Interviewer: The target is the hydrogenase maturation nickel metallochaperone HypA, from an unclassified Candidatus Omnitrophota: MHETHLIKNILKYLEEEEKVSSRKIRKVYIALSEFGGISREHFLEHYRQESRGSRWNNLDIEFKKRIFGPELEITRIDFNPLN

The starting binder is a nanobody, numbered sequentially along its chain: EVQLQASGGGFVQPGGSLRLSCAASGYTLSSYAMGWFRQAPGKEREFVSAIGRGGSTRTYYADSVKGRFTISRDNSKNTVYLQMNSLRAEDTATYYCAPVGVGIATPSNPPYPYWGQGTQVTVSS

Modelled complex:
Amino acid sequence: MHETHLIKNILKYLEEEEKVSSRKIRKVYIALSEFGGISREHFLEHYRQESRGSRWNNLDIEFKKRIFGPELEITRIDFNPLN
Amino acid sequence: EVQLQASGGGFVQPGGSLRLSCAASGYTLSSYAMGWFRQAPGKEREFVSAIGRGGSTRTYYADSVKGRFTISRDNSKNTVYLQMNSLRAEDTATYYCAPVGVGIATPSNPPYPYWGQGTQVTVSS
Repeated sequence: MHETHLIKNILKYLEEEEKVSSRKIRKVYIALSEFGGISREHFLEHYRQESRGSRWNNLDIEFKKRIFGPELEITRIDFNPLN
Repeated sequence: EVQLQASGGGFVQPGGSLRLSCAASGYTLSSYAMGWFRQAPGKEREFVSAIGRGGSTRTYYADSVKGRFTISRDNSKNTVYLQMNSLRAEDTATYYCAPVGVGIATPSNPPYPYWGQGTQVTVSS
């Protein structure tokens, strides 16, 4: 499925970002294109399936819609506070 | 290998009309939502118009072109068009077509749509 491949790529990206930064991700901000093929609800359904059994299952994700742009963009990542 | 070719630009007087074409080799345009963008010298590229996937009737226009420009597609010719009427000097720019609503972008990998060479539209008296 397109959504399954998309979600697996996102999870891989998030794991790599934590590895590079040595920090834990607290929240992710996602923009979804009005012209893309995935809704917020459809994204979350597949995200929960693909992230089951991992700490990513409980990740705080905030969405917004945009008229154009890529199908999905991670626009911002918030990390846990240091110390 | 995918190549997008915008064509149909030219020199025109204010109030005139032009029709731009966007054709592709290497993929079927009806599988994608398609957009027109423009860039004047010294300015950032801006959105002009978009049309939904081949089965959709949805169209979108920037406020600056509403009522003057019409986007359309002909799936049998694998082509998207932009009919530009009532042209003004501020419409002078290089015009590009690109798919919209595809791909993933991240803070580390910002979006880089393929723009091609574009087609020049010059509106002057």

Designer: Every structure and outcome here is computed; none comes from a binding measurement.

Interviewer: After T106L and P107F in CDR3, does the binder bind more or less avidly?

Designer: Less avidly, by prediction. In the starting design, our template, Thr106 rests against the target's Tyr13 and Pro107 against its Ile74. The candidate has no reliable placement. Added bulk or the loss of proline's rigidity could be responsible.

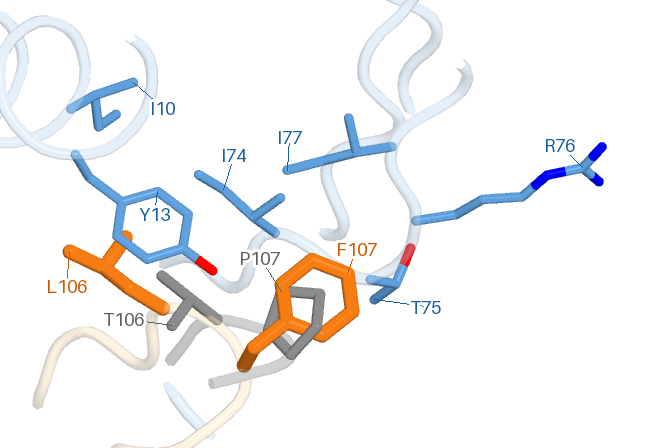
T106L and P107F near the target's Tyr13 and Ile74, with old side chains gray, new ones orange and target residues blue. Only one of the repeated predictions is pictured each time, with dashes for its possible hydrogen bonds; the text goes by what most predictions agree on, which may be fewer bonds.

Interviewer: Does A105V, also in CDR3, weaken or strengthen the association?

Designer: It is predicted to weaken it. Ala105 makes backbone hydrogen bonds with the target's strand residues Leu72 and Ile74 and touches Glu73. With valine the binding mode is uncertain; perhaps a branched side chain crowds that close pairing.

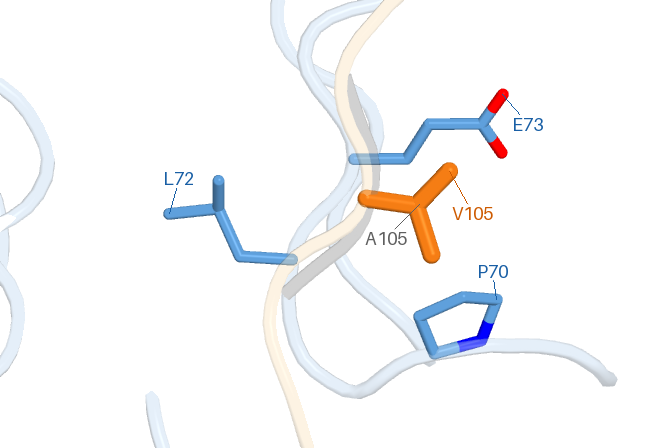
A105V beside the target's Pro70, Leu72 and Glu73.

Interviewer: What do R53D in CDR2 and G103L in CDR3 do to affinity?

Designer: They reduce the predicted affinity. Arg53 hydrogen-bonds to the target's Phe35 backbone, and Gly103 pairs with the backbone of its Glu71 and Leu72. One change reverses a charge and the other restricts a flexible backbone. No dependable complex emerges, and either could be the cause.

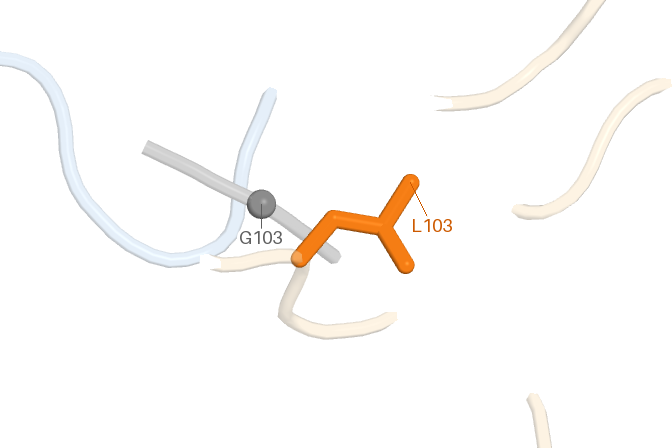
G103L laid onto the template's pose, with no target residue close enough to draw.

Interviewer: Can you tell me whether G101N improves or worsens binding?

Designer: It worsens modelled binding. Gly101 in CDR3 shares a backbone hydrogen bond with the target's loop residue Gly69. Asparagine could in principle keep that bond, yet the binder's position becomes unclear. The contacts don't say why.

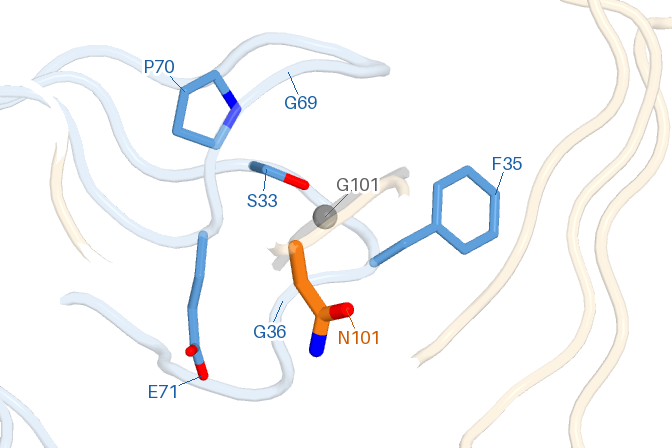
G101N near the target's Gly69, Pro70 and Glu71.

Interviewer: Do A50F in CDR2 and V100T in CDR3 leave affinity intact?

Designer: No, predicted affinity drops. Ala50 and Val100 both lie against the target's Phe35, and the candidate finds no convincing fit. A large ring might crowd this hydrophobic patch, or threonine's hydroxyl might suit it poorly.

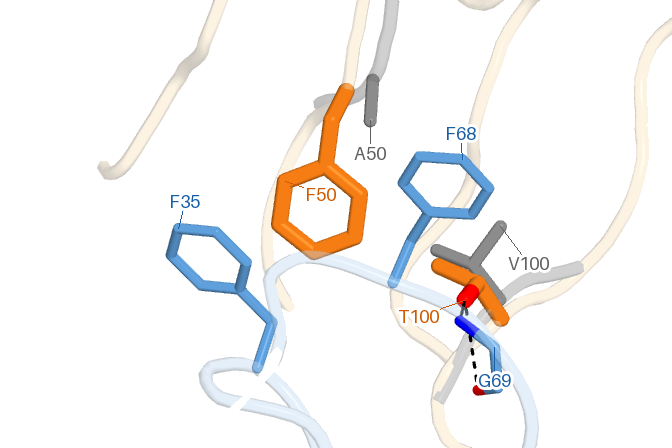
A50F and V100T around the target's Phe35 and Phe68.

Interviewer: After I104P, is binding more or less avid?

Designer: Less avid, the prediction suggests. Ile104 in CDR3 touches Leu6 on a target helix, while the proline version has no settled arrangement. Proline lacks an amide hydrogen and constrains the chain, which may distort the neighbouring backbone pairing.

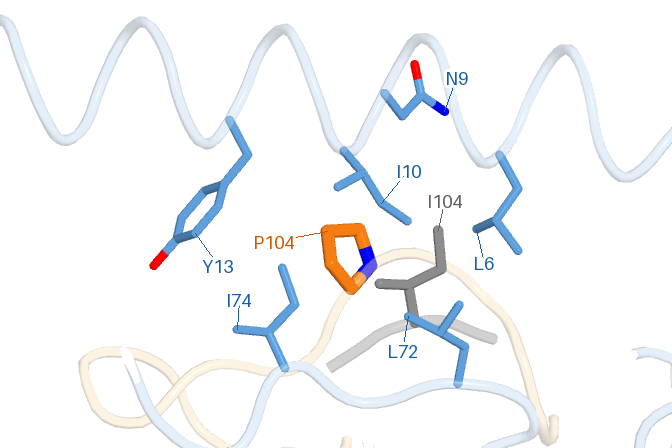
I104P near the target's Leu6, Ile10 and Leu72.

Interviewer: Does V100I weaken or strengthen the association?

Designer: It strengthens the computed association. Like valine, isoleucine sits against the target's Phe35, and its extra carbon probably fills the hydrophobic space better. This candidate becomes the template.

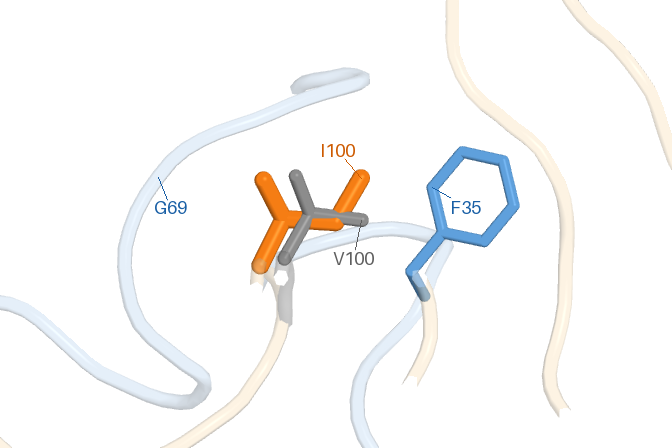
V100I beside the target's Phe35 and Gly69.

Interviewer: What do V102L and S108I, both in CDR3, do to affinity?

Designer: They sharply reduce predicted affinity. Val102 pairs its backbone with the target's Glu71, while Ser108 only grazes its Tyr13 and Glu17. The candidate cannot be placed reliably. Leucine may favor an extended backbone less than valine does, but Ile108 could also contribute.

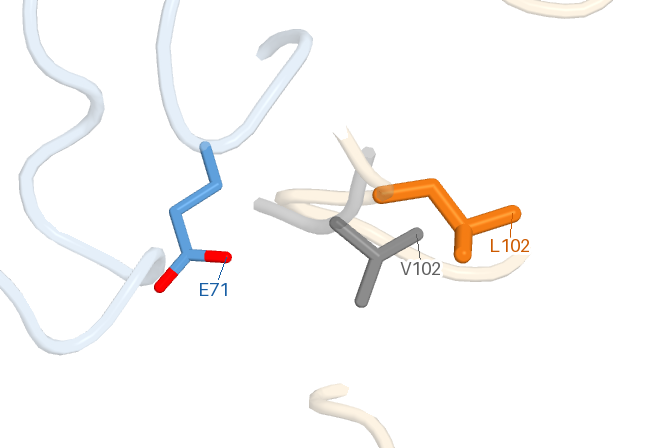
V102L beside the target's Glu71.

Interviewer: Do G101N and T106E together improve or worsen binding?

Designer: They worsen it greatly in the model. The template's Gly101 bonds to the target's Gly69 and its Thr106 touches Tyr13, but the candidate's placement is doubtful. Asn101 already fares poorly alone, so the glutamate's share is unknown.

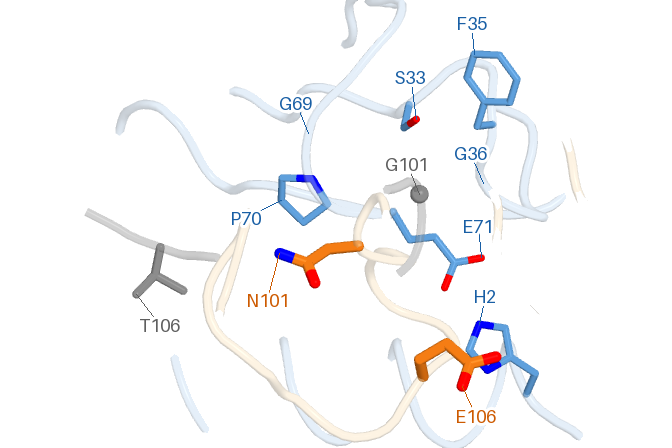
G101N and T106E laid onto the template's pose, with target residues including Phe35, Gly69 and Glu71.

Interviewer: Does V102K leave affinity intact?

Designer: No, predicted affinity falls steeply. Lysine might seem a natural partner for the target's Glu71, but Val102 binds that residue through the backbone, and no trustworthy complex forms with lysine. Side-chain shape may matter more here than charge.

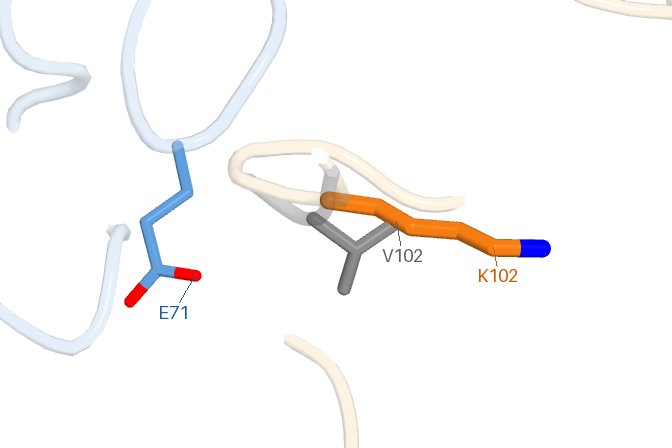
V102K beside the target's Glu71.

Interviewer: After V102T, does the binder bind more or less avidly?

Designer: More avidly, according to the prediction. Threonine keeps the backbone hydrogen bond with the target's Glu71. It shares valine's compact, beta-branched shape, and its hydroxyl may suit the polar surroundings, though no new contact explains the gain. The template now carries Ile100 and Thr102.

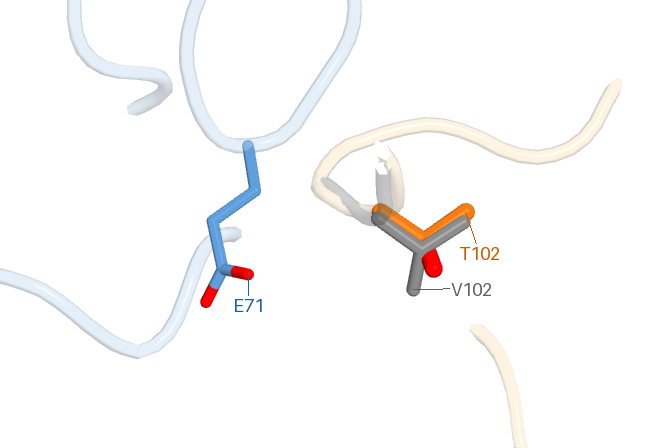
V102T beside the target's Glu71.

Interviewer: Does S108R weaken or strengthen the association?

Designer: Neither, as modelled. Where serine just brushes the target's Tyr13 and Glu17, arginine forms a salt bridge with Glu17, and the binder's Thr106 gains contact with Ile74. A peripheral ion pair may barely repay the cost of shedding water. The template keeps serine.

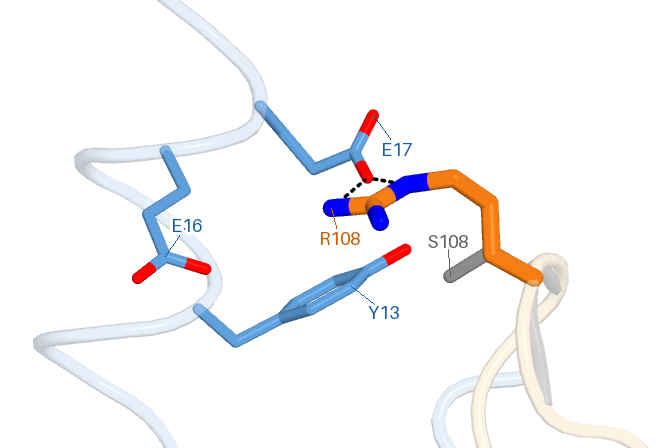
S108R near the target's Tyr13, Glu16 and Glu17.

Interviewer: What do G101K and I104V do to affinity?

Designer: They raise the predicted affinity. Lys101 lies against the target's Pro70 and pairs with the Glu71 backbone, whereas glycine paired with Gly69. Val104 keeps the contact with Leu6 and also reaches Ile10, Leu72 and Ile74, so the smaller residue may sit more snugly between the target's helix and strand.

The binder's Thr102 and Gly103 lose their bonds to the Glu71 backbone, though Thr102 now rests against that residue. Its Ala50 gains contact with Phe68 and its Ile100 with Gly36, while its Arg58 stops packing against Glu34. The loop seems to resettle, and neither change can be credited alone. Both enter the template.

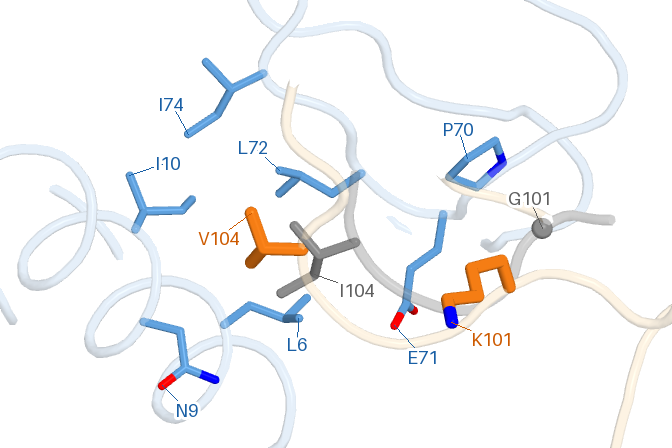
G101K and I104V with the target's Leu6, Ile10, Pro70, Glu71, Leu72 and Ile74.

Interviewer: Can you tell me whether I100D improves or worsens binding?

Designer: It badly worsens predicted binding. Ile100 touches the target's Phe35, Gly36, Phe68 and Glu71; aspartate keeps only Phe68. A negative charge among aromatic rings and near a glutamate is probably costly. New contacts from the binder's Arg58 to Glu34 and Pro107 to Ile74 don't compensate.

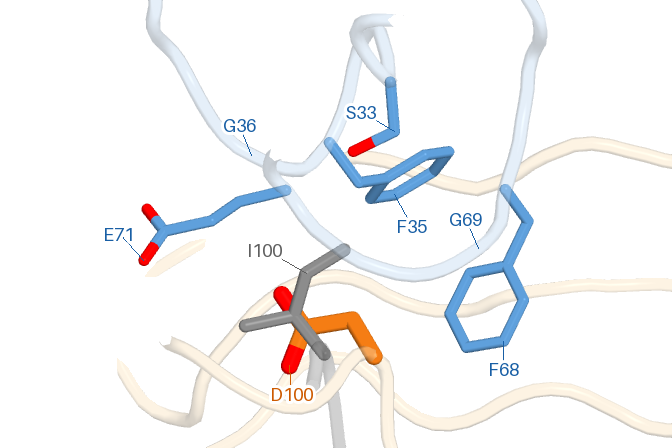
I100D among the target's Phe35, Gly36, Phe68 and Glu71.

Interviewer: Do A105L and T106S leave affinity intact?

Designer: No, computed affinity drops heavily. Ala105 fits against the target's Pro70 and Glu73 while bonding to Leu72 and Ile74, and Thr106 touches Tyr13. The candidate has no clear binding mode. Crowding by leucine would echo the valine result at 105, but losing threonine's methyl may matter too.

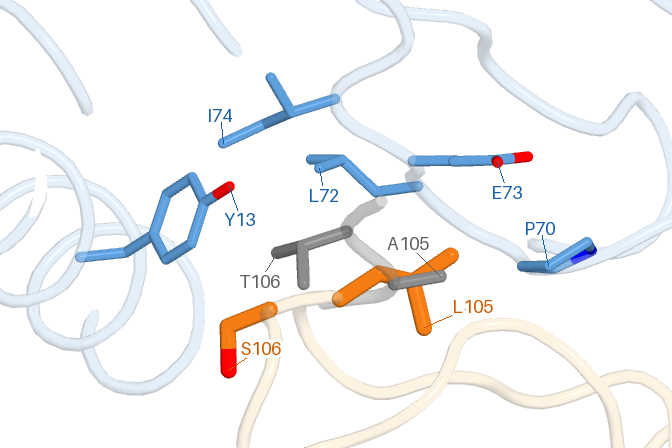
A105L and T106S near the target's Tyr13, Pro70, Glu73 and Ile74.

Interviewer: After G52W in CDR2 and T102Y, is binding more or less avid?

Designer: Far less avid, by prediction. Trp52 leans on the target's Phe35, which glycine hardly reaches, but Tyr102 loses threonine's contact with Glu71 and finds no stable replacement. The binder's Arg58, Ile100 and Tyr112 also lose contact with Phe35, Gly36 and Gly69, respectively. Either large ring could be displacing its neighbours.

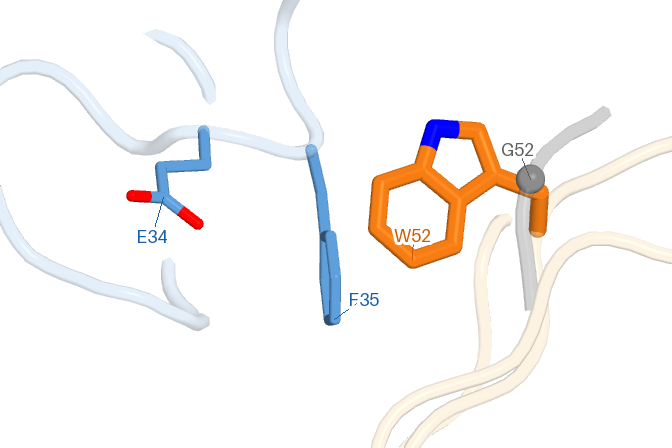
G52W beside the target's Glu34 and Phe35.

Interviewer: Does A98V weaken or strengthen the association?

Designer: Neither; the predicted association is about the same. At this CDR3 position, both alanine and valine only skim the target's Phe68. The binder's Ile100 loses contact with Gly36 and its Tyr112 with Gly69, apparently at little cost. The template keeps alanine.

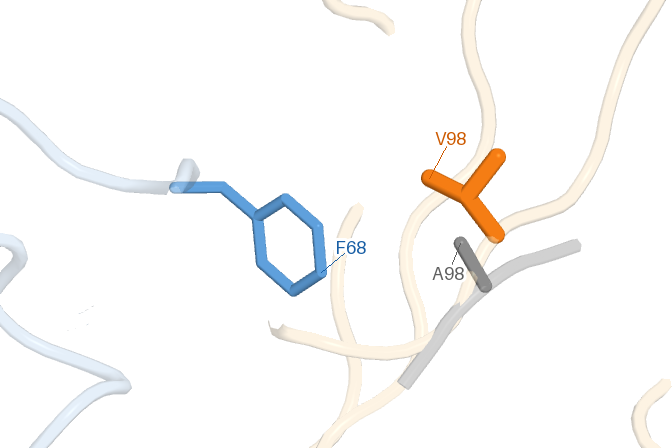
A98V near the target's Phe68.

Interviewer: What does I100Y do to affinity?

Designer: It greatly reduces modelled affinity. Tyrosine retains isoleucine's contacts with the target's Phe35, Phe68 and Glu71, adds Gly69 and hydrogen-bonds to the Gly36 backbone. The binder's Pro107 also gains Ile74. However, its Arg58 loses both a salt bridge with Glu34 and contact with Phe35, and its Thr102 leaves Glu71. The ring seems to fit at its neighbours' expense.

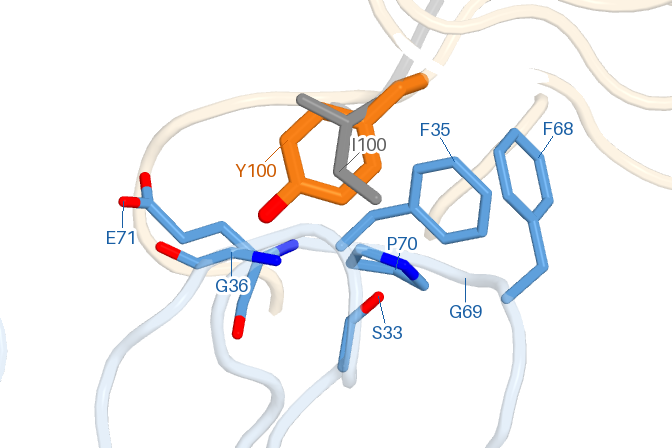
I100Y among the target's Phe35, Gly36, Phe68, Gly69 and Glu71.

Interviewer: Does I100T improve or worsen binding?

Designer: It worsens predicted binding. Threonine keeps the contact with the target's Glu71 but loses Phe35, Gly36 and Phe68. Although branched like isoleucine, it is probably too small and polar for this patch.

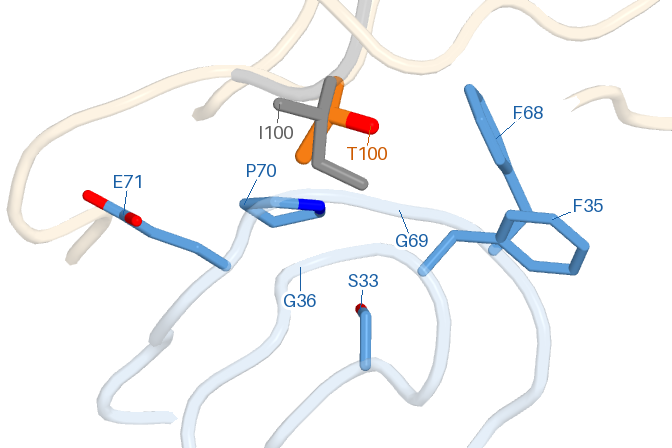
I100T near the target's Phe35, Gly36, Phe68 and Glu71.

Interviewer: Which design comes out best overall?

Designer: The template carrying V100I, G101K, V102T and I104V. It is predicted to bind far better than the start, with a confidently modelled interface. Its sequence is: EVQLQASGGGFVQPGGSLRLSCAASGYTLSSYAMGWFRQAPGKEREFVSAIGRGGSTRTYYADSVKGRFTISRDNSKNTVYLQMNSLRAEDTATYYCAPIKTGVATPSNPPYPYWGQGTQVTVSS

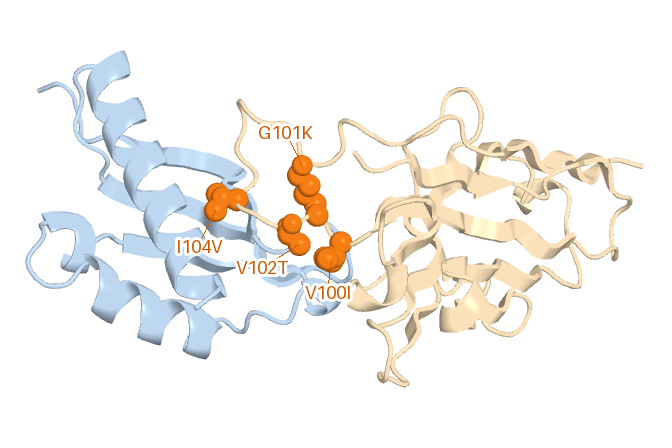
The final complex, with the target pale blue, the binder pale orange and side chains that differ from the start as orange spheres.

Interviewer: What does this target want from a binder?

Designer: The predictions favor hydrophobic cover for the target's Phe35 and Phe68, supplied by the binder's Ala33, Phe37, Phe47, Ala50, Tyr60 and Ile100, with Arg58 pairing with the nearby Glu34. At binder position 100, isoleucine does best; aspartate, threonine and tyrosine all fall short.

They also favor a CDR3 backbone that pairs with the target from Glu71 to Ile74. That means compact, branched threonine at 102 and small alanine at 105, with Gly103 retained and Thr106 against the target's Tyr13. Lys101 and Val104 are favored as a pair, the lysine against the target's Pro70 and the valine between its helix and strand.

The predictions argue against asparagine at 101, long or bulky side chains at 102, proline at 104 and added bulk at 105. They show no clear reward for a peripheral salt bridge from 108, and they disfavor gaining contacts at one position while its neighbours lose theirs.